Client: This site on a DRTGG domain-containing protein from a Spirochaetaceae bacterium mixes acidic side chains, polar groups and methionines. How can a nanobody cover it while making up for the water those polar groups lose?

The target is: MTVEEIVKIVNGSIVTSTDISHNHAVSYGFASDLMSDVLTVTADQVLLITGLSNAQTVRTAMMSDIHVVLFGRNKKVTAEMRSLAEQNEIVLLSTAYSVFRAAGELYRAGLKPIF

The starting nanobody is: QVQLVESGGGLVQAGGSLRLSCAVSGRTDIVRLVGWFRQAPGKEREFVAGILVRSGGTYVADSAKGRFTISRDNAKNSVYLQMDSLKPEDTALYYCAAAERPSYRRKYLPSFYKYWGQGTQVTVSS

Structure prediction before any mutation:
């Protein structure tokens, strides 16, 4: 599943530079607001779906080698978050959907679970 | 498919500086991470510094923080390691290496890097 496909499915937007969105495909989804759970993720090609929009979430994604993060409910993405993500080749996405709706639509579209 | 050639090694006094170069050729479009590793006699290769070639994000090992700076010139397909305040314990064979994916957790692992140069010797005298 590509970044473009994700954005279509959740009626979302890319909030980081499009220059880094190339070749970031995902096969798995993980929805959590608990960053200690995110740190346990070791699979490649994981989309993080979360309602927790802050710099620590972006650092946690970086430490877990998660390169695509989707924020629910149009949570604000700050300049600090964008800069940190772009520096580490992490694509940040935003949607008006709740975490549950975004996860459900992506799961129905073929995104595989972790756990 | 990717070739790496190191240059700029040599003999230098303690407290001195050297600039290493890594020229990347071949399928440069598939290179996402370039790392510098070093190997002293009788020791394993250890990570020194790395750079994400698309974003310019850098990583520096704790032993080199504040002394070494990694940079890139994408127009020349080259990566540089500026080494300042050199110490005798920096004496090693320095390699550049390339990986096809970025990784925060695996950037320290020689096994993560698919392509390797032949190395350039750095010798720091007291």
């Amino acid at each position: 599943m590509t970044v473009e496909e994700i954005v279509k499915i959740v009626n979302g937007s890319i909030v980081t530079s499009t220059d880094i969105s190339h070749n970031h495909a995902v096969s798995y989804g993980f929805a959590s607001d608990l960053m200690s759970d995110v740190l346990t993720v070791t699979a490649d090609q994981v989309l993080l779906i979360t309602g927790l929009s802050n710099a620590q979430t972006v650092r946690t994604a970086m430490m877990s080698d998660i390169h695509v993060v989707l924020f629910g409910r149009n949570k604000k993405v700050t300049a600090e978050m964008r800069s940190l993500a772009e520096q580490n080749e992490i694509v940040l996405l935003s949607t008006a959907y709740s975490v549950f709706r975004a996860a459900g639509e992506l799961y129905r579209a073929g995104l595989k679970p972790i756990f | 498919q990717v070739q790496l050639v190191e240059s700029g090694g040599g003999l230098v006094q303690a407290g001195g500086s050297l600039r290493l170069s890594c020229a990347v050729s071949g399928r440069t479009d598939i290179v996402r991470l370039v790392g510098w590793f070093r190997q002293a006699p009788g020791k394993e290769r250890e990570f020194v510094a790395g750079i994400l070639v698309r974003s310019g994000g850098t990583y520096v090992a704790d032993s080199a923080k504040g002394r070494f700076t990694i940079s890139r010139d994408n127009a020349k397909n080259s990566v540089y390691l500026q080494m300042d305040s050199l110490k005798p314990e920096d004496t090693a064979l320095y390699y550049c290496a390339a990986a096809e994916r970025p990784s925060y957790r695996r950037k320290y692992l020689p096994s993560f890097y698919k392509y390797w140069g032949q190395g350039t010797q750095v010798t720091v005298s007291s």

Consultant: Every structure and outcome here comes from computation, not from an assay. Each round is compared with the working design, the best so far. Numbering runs sequentially along each chain, without an antibody scheme.

Client: Binder Gly57, in CDR2, just grazes target Gln87. What would you expect from Gly57 to Lys?

Consultant: Probably stronger binding, and Lys57 joins the working design. It only brushes target Gln87 and Asn88, while binder Tyr59 loses its hydrogen bond to Asn88, so the contacts don't explain the gain.

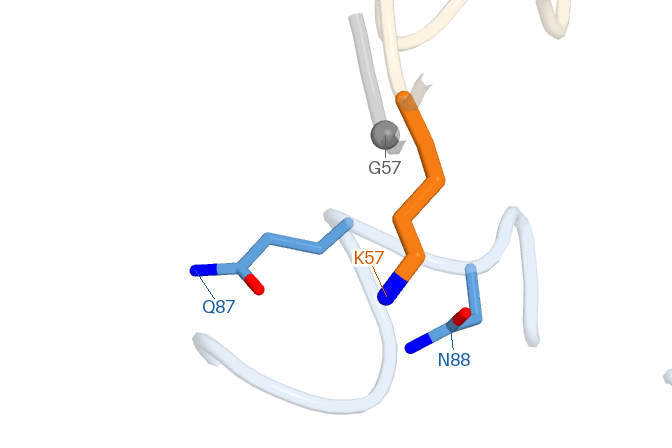
Gly57 to Lys beside target Gln87 and Asn88, with the old residue gray, the new orange and the target blue. The close-ups each come from a single predicted structure, whose polar contacts are dashed; the text goes by what most predictions agree on, which may be fewer bonds.

Client: Binder Ser103, in CDR3, hydrogen-bonds to target Asp65. Would Ser103 to Arg bind better or worse?

Consultant: Worse, by prediction, so serine stays. Arginine gains a salt bridge to target Asp44 and a hydrogen bond to His67, but binder Leu52 and Arg54 lose contacts. Accommodating it may unsettle CDR2.

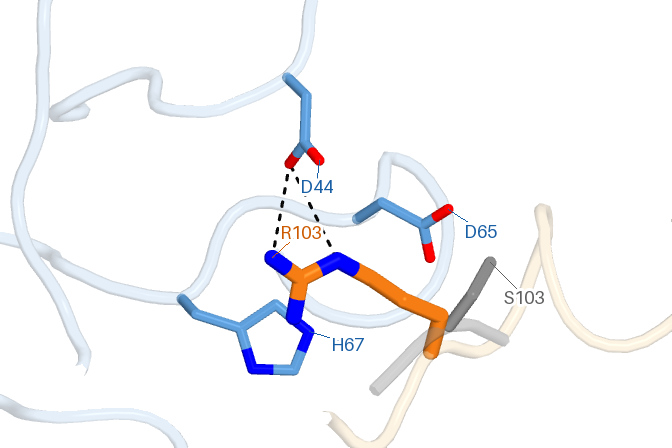
Ser103 to Arg with target Asp44, Asp65 and His67.

Client: Binder Tyr59, in CDR2, now skims target Asn88. Binder Arg105, in CDR3, hydrogen-bonds to target Ser64 and the backbone of Leu39, Val41 and Met63. How would you classify Tyr59 to Arg with Arg105 to Gln?

Consultant: Strongly affinity-reducing in the model, and neither is kept. Arg59 finds no stable partner, and Gln105 retains only bonds to target Met63 and Asp65. Glutamine probably lacks the reach for arginine's network, though either replacement could be responsible.

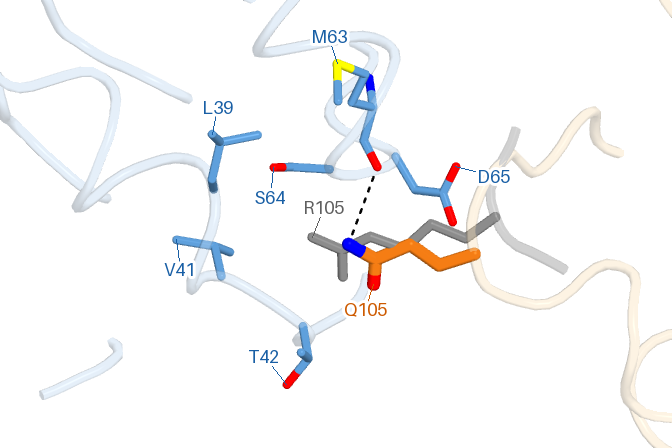
Arg105 to Gln among target Leu39, Val41, Met63, Ser64 and Asp65.

Client: Binder Lys107 and Ser111, in CDR3, make no lasting target contact. Does the binder attach better after Lys107 to Arg and Ser111 to Glu?

Consultant: No, it is predicted to attach about as before, so the working design stands. Neither new residue engages the target, which probably explains the indifference.

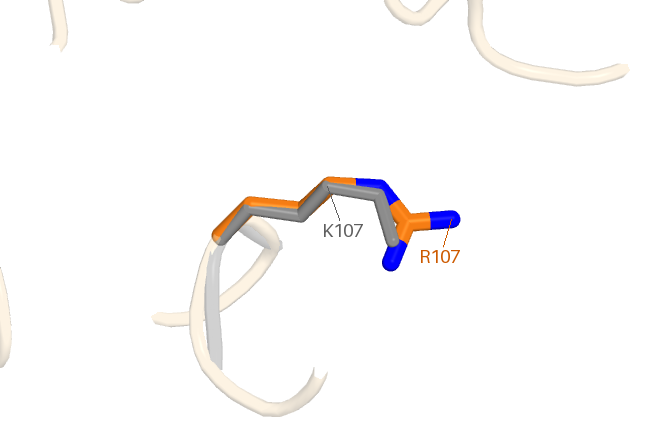
Lys107 to Arg, with no target residue near enough to draw.

Client: Binder Ser55, in CDR2, hydrogen-bonds to target Glu89 and the backbone of Gln87. What is the binding consequence of Ser55 to Pro?

Consultant: Reduced predicted binding, so serine remains. Proline rests against target Glu86 and Gln87 without those bonds, and binder Arg54 loses contact with target His22 and Glu89. The likely trouble is that proline has neither a hydroxyl nor a backbone NH.

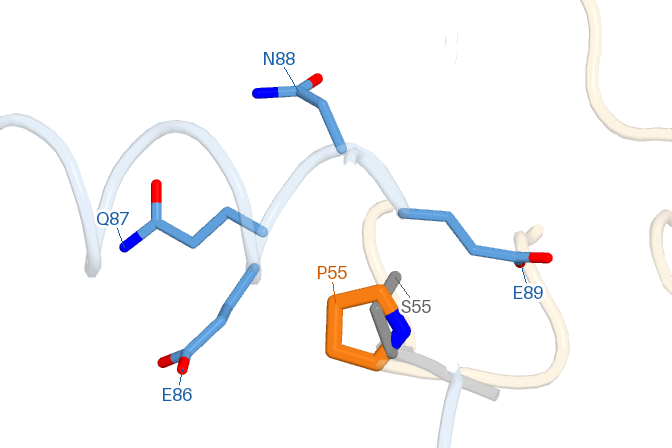
Ser55 to Pro beside target Glu86 through Glu89.

Client: Binder Arg101, in CDR3, forms a salt bridge with target Asp44. What would you expect from Arg101 to Tyr, together with Ser55 to Lys at that same hydrogen-bonding serine?

Consultant: Expect much weaker binding; both are dropped. The binder can't be placed reliably, so its new contacts are unknown. Disturbing polar contacts in two loops may be too costly, but the effects can't be separated.

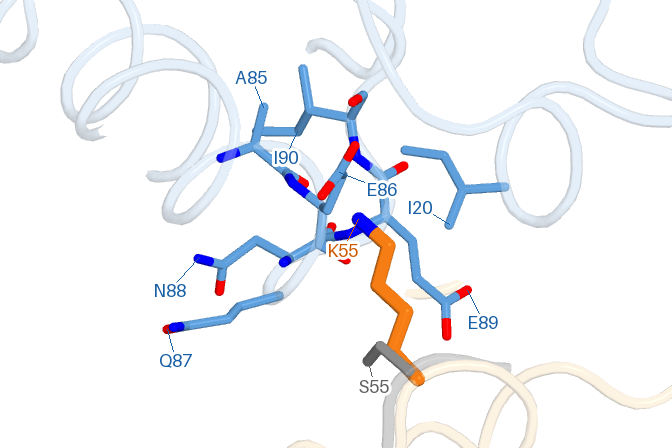
Ser55 to Lys, laid onto the earlier design's pose, near target Glu86 through Glu89.

Client: Would Ser55 to Leu alone, changing that partner of target Gln87 and Glu89, bind better or worse?

Consultant: Far worse, as modelled, and it is discarded. Leucine lies against target Glu86, Gln87 and Glu89 without hydrogen bonds, and binder Arg54 again loses contacts. This polar patch seems to suit a small hydrogen-bonding residue.

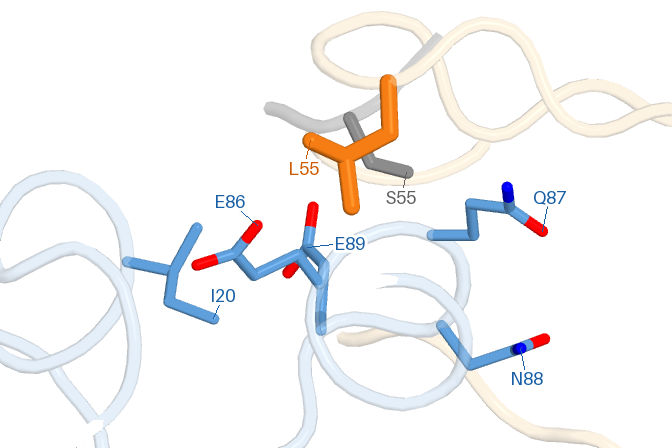
Ser55 to Leu with target Glu86, Gln87 and Glu89.

Client: Binder Arg32, in CDR1, and Arg106, in CDR3, form salt bridges with target Glu89 and Asp44, respectively. How do you classify Arg32 to Phe with Arg106 to Tyr?

Consultant: Affinity-reducing, by prediction, so neither carries forward. Phe32 leans on target Asn23, while Tyr106 hardly reaches target Thr42 and Asp65. Both salt bridges vanish, plausibly outweighing the new packing, though each replacement's share is unclear.

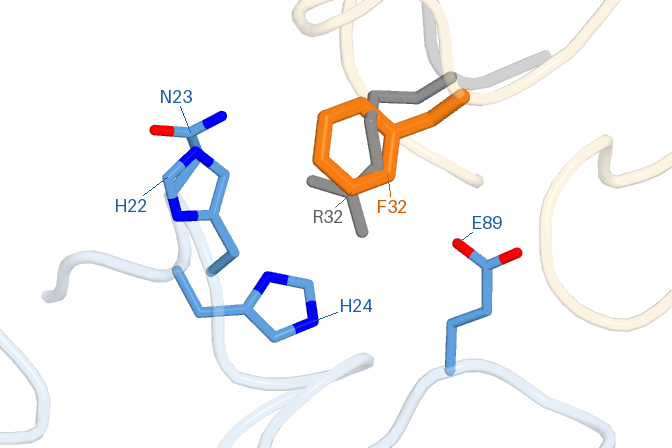
Arg32 to Phe near target His22, Asn23, His24 and Glu89.

Client: Binder Pro102, in CDR3, sits against target His67, and binder Arg105 holds its network to the target backbone. Does attachment improve after Pro102 to Glu and Arg105 to Ser?

Consultant: No, predicted attachment is far poorer, and both are rejected. No dependable arrangement emerges. Serine is probably too short for that network, and glutamate may be repelled by the target's acids, but neither effect is isolated.

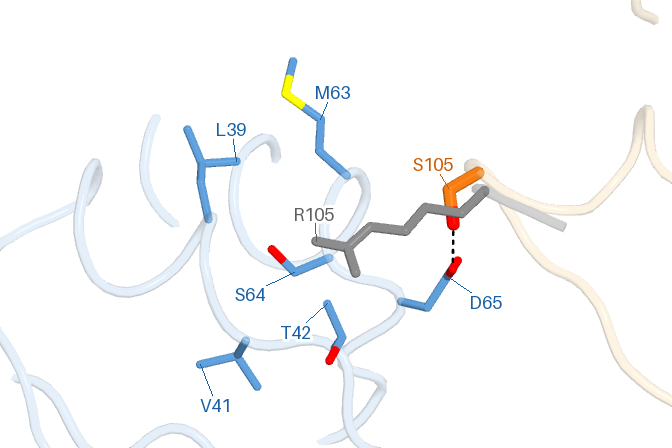
Arg105 to Ser among target Leu39, Val41, Met63 and Asp65.

Client: What follows for binding from Arg101 to Gly and Pro102 to Lys, where the binder touches target Asp44 and His67?

Consultant: Sharply reduced binding is computed, leaving the working design unchanged. The placement is too uncertain to read contacts. Besides removing a salt bridge, adding glycine and losing proline may make CDR3 too flexible.

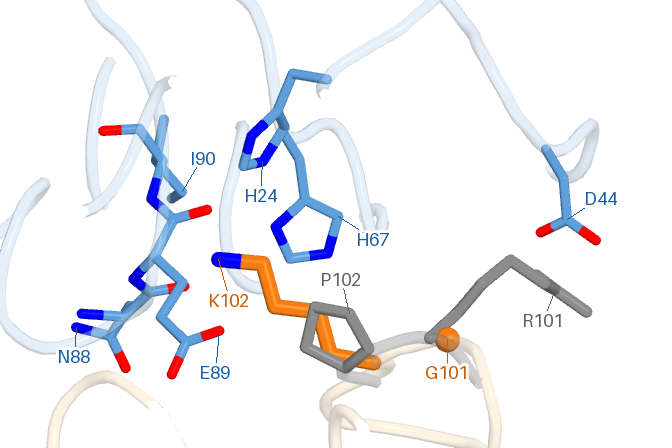
Arg101 to Gly and Pro102 to Lys, laid onto the earlier design's pose, near target Asp44, His67 and Glu89.

Client: Binder Tyr104, in CDR3, lies over target Met62 and Met63, and its backbone bonds to Asp65. What would you expect from Tyr104 to Asp?

Consultant: Expect far weaker binding, so tyrosine stays. Aspartate keeps the backbone bond and touches Met62 but loses Met63, and binder Arg105 releases target Leu39. A short, charged group is probably a poor cover for greasy methionines.

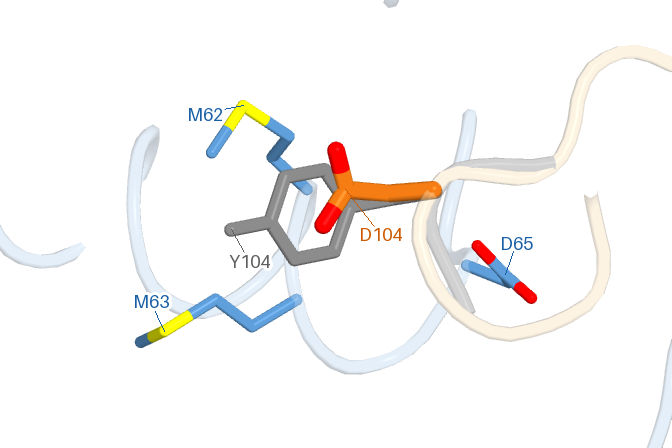
Tyr104 to Asp with target Met62, Met63 and Asp65.

Client: Binder Tyr59 has only that glancing contact with target Asn88. Would Tyr59 to Leu bind better or worse?

Consultant: Much worse in the prediction, and it isn't kept. Leucine makes no persistent contact, while binder Arg105 trades bonds to target Leu39 and Met63 for new ones to Ser64 and Asp65. The local contacts don't explain so large a loss; tyrosine may support the binding geometry indirectly.

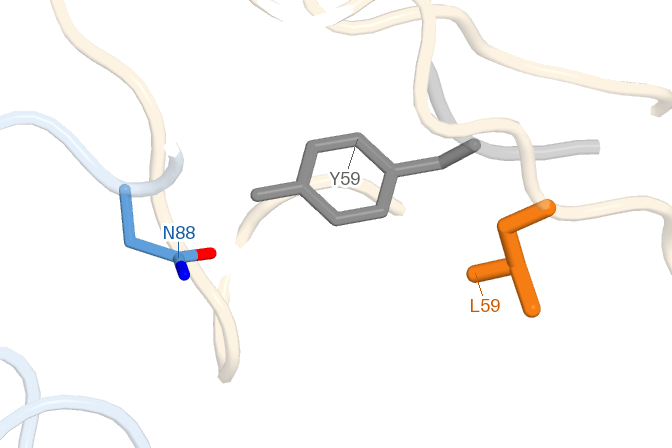
Tyr59 to Leu beside target Asn88.

Client: Binder Arg32 still pairs with target Glu89, and binder Pro102 meets target His67. How would you classify Arg32 to Tyr with Pro102 to Val?

Consultant: Strongly affinity-enhancing, as predicted, and both enter the working design. Tyr32 settles against target Ser21 and His22. Val102 touches target Glu89, and the backbones of binder Val102 and Glu100 hydrogen-bond to target Asn23 and His22, respectively. Unlike proline, valine has a backbone NH and more freedom to turn, which may help CDR3 fit here. Neither replacement can take sole credit.

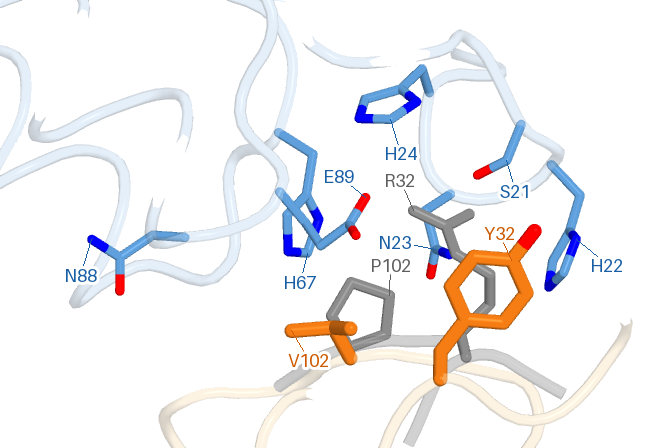
Arg32 to Tyr and Pro102 to Val with target Ser21, His22, Asn23, His67 and Glu89.

Client: Binder Ser103 retains its hydrogen bond to target Asp65. Does the binder attach better after Ser103 to Trp?

Consultant: No, it is expected to attach far less well, so serine is retained. Tryptophan presses on target Asp44 and Asp65 without that bond. CDR3 gains contacts with target Asn23, but binder Tyr32 and Leu52 lose their packing. As with arginine, bulk here seems to displace other loops.

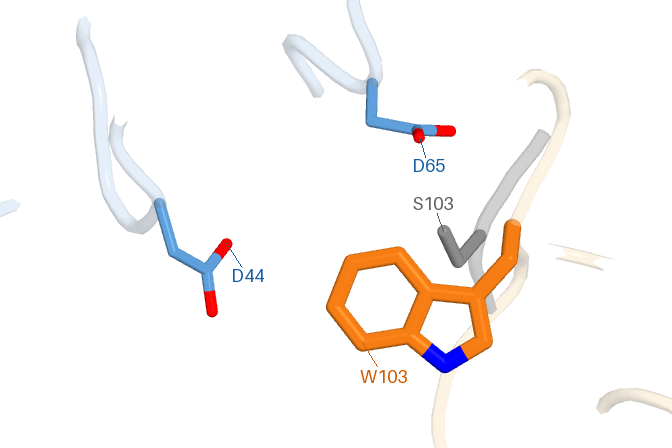
Ser103 to Trp beside target Asp44 and Asp65.

Client: Binder Tyr104 still covers target Met62 and Met63. What does Tyr104 to Gly mean for binding?

Consultant: Greatly reduced predicted binding, so it is set aside. There is no trustworthy placement to inspect, but alongside the aspartate result, this suggests that covering the methionines matters.

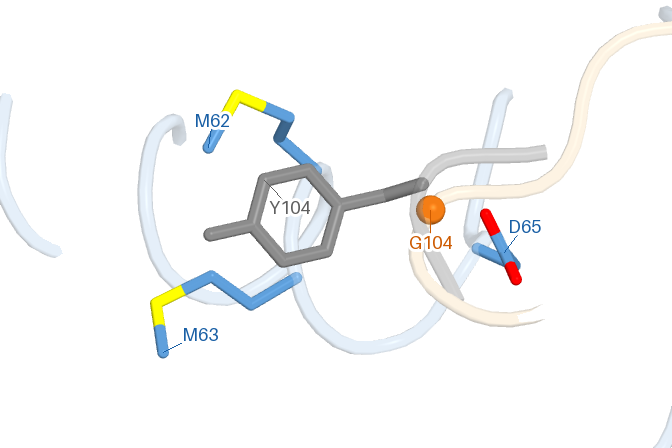
Tyr104 to Gly, laid onto the earlier design's pose, near target Met62, Met63 and Asp65.

Client: Which design is best overall?

Consultant: The one carrying Gly57 to Lys, Arg32 to Tyr and Pro102 to Val. It has a confidently modelled interface and is predicted to bind far better than the start.

Its sequence is: QVQLVESGGGLVQAGGSLRLSCAVSGRTDIVYLVGWFRQAPGKEREFVAGILVRSGKTYVADSAKGRFTISRDNAKNSVYLQMDSLKPEDTALYYCAAAERVSYRRKYLPSFYKYWGQGTQVTVSS

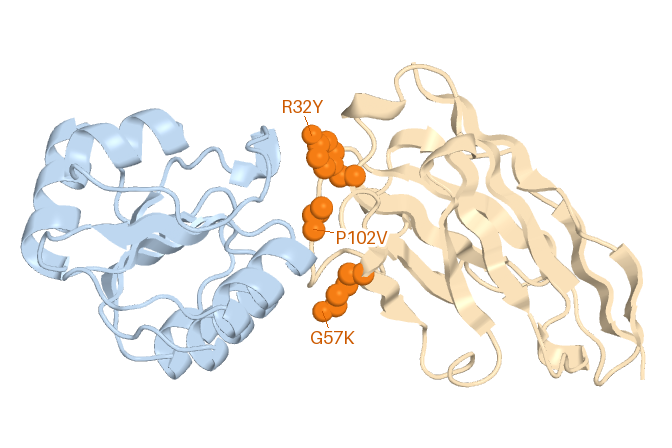
The final complex, with the target pale blue, the binder pale orange and the changed side chains as orange spheres.

Client: What does this target want from a binder?

Consultant: In CDR3, the predictions favor an aromatic Tyr104 over the target's methionines, a small Ser103 bonding to target Asp65, and probably a long Arg105 donating hydrogen bonds to the target backbone. Binder Arg106 supplies a positive partner for target Asp44. In CDR2, they favor a small, polar Ser55 beside target Gln87, plus Lys57 and Tyr59 despite their scant contact. Binder Tyr32 and Val102 are favored as a pair, engaging target Ser21 through Asn23.

They argue against bulk at binder positions 55 and 103, proline at 55, and removing the rings at 59 or 104. Even an attractive new salt bridge can be a poor trade when another loop loses its hold.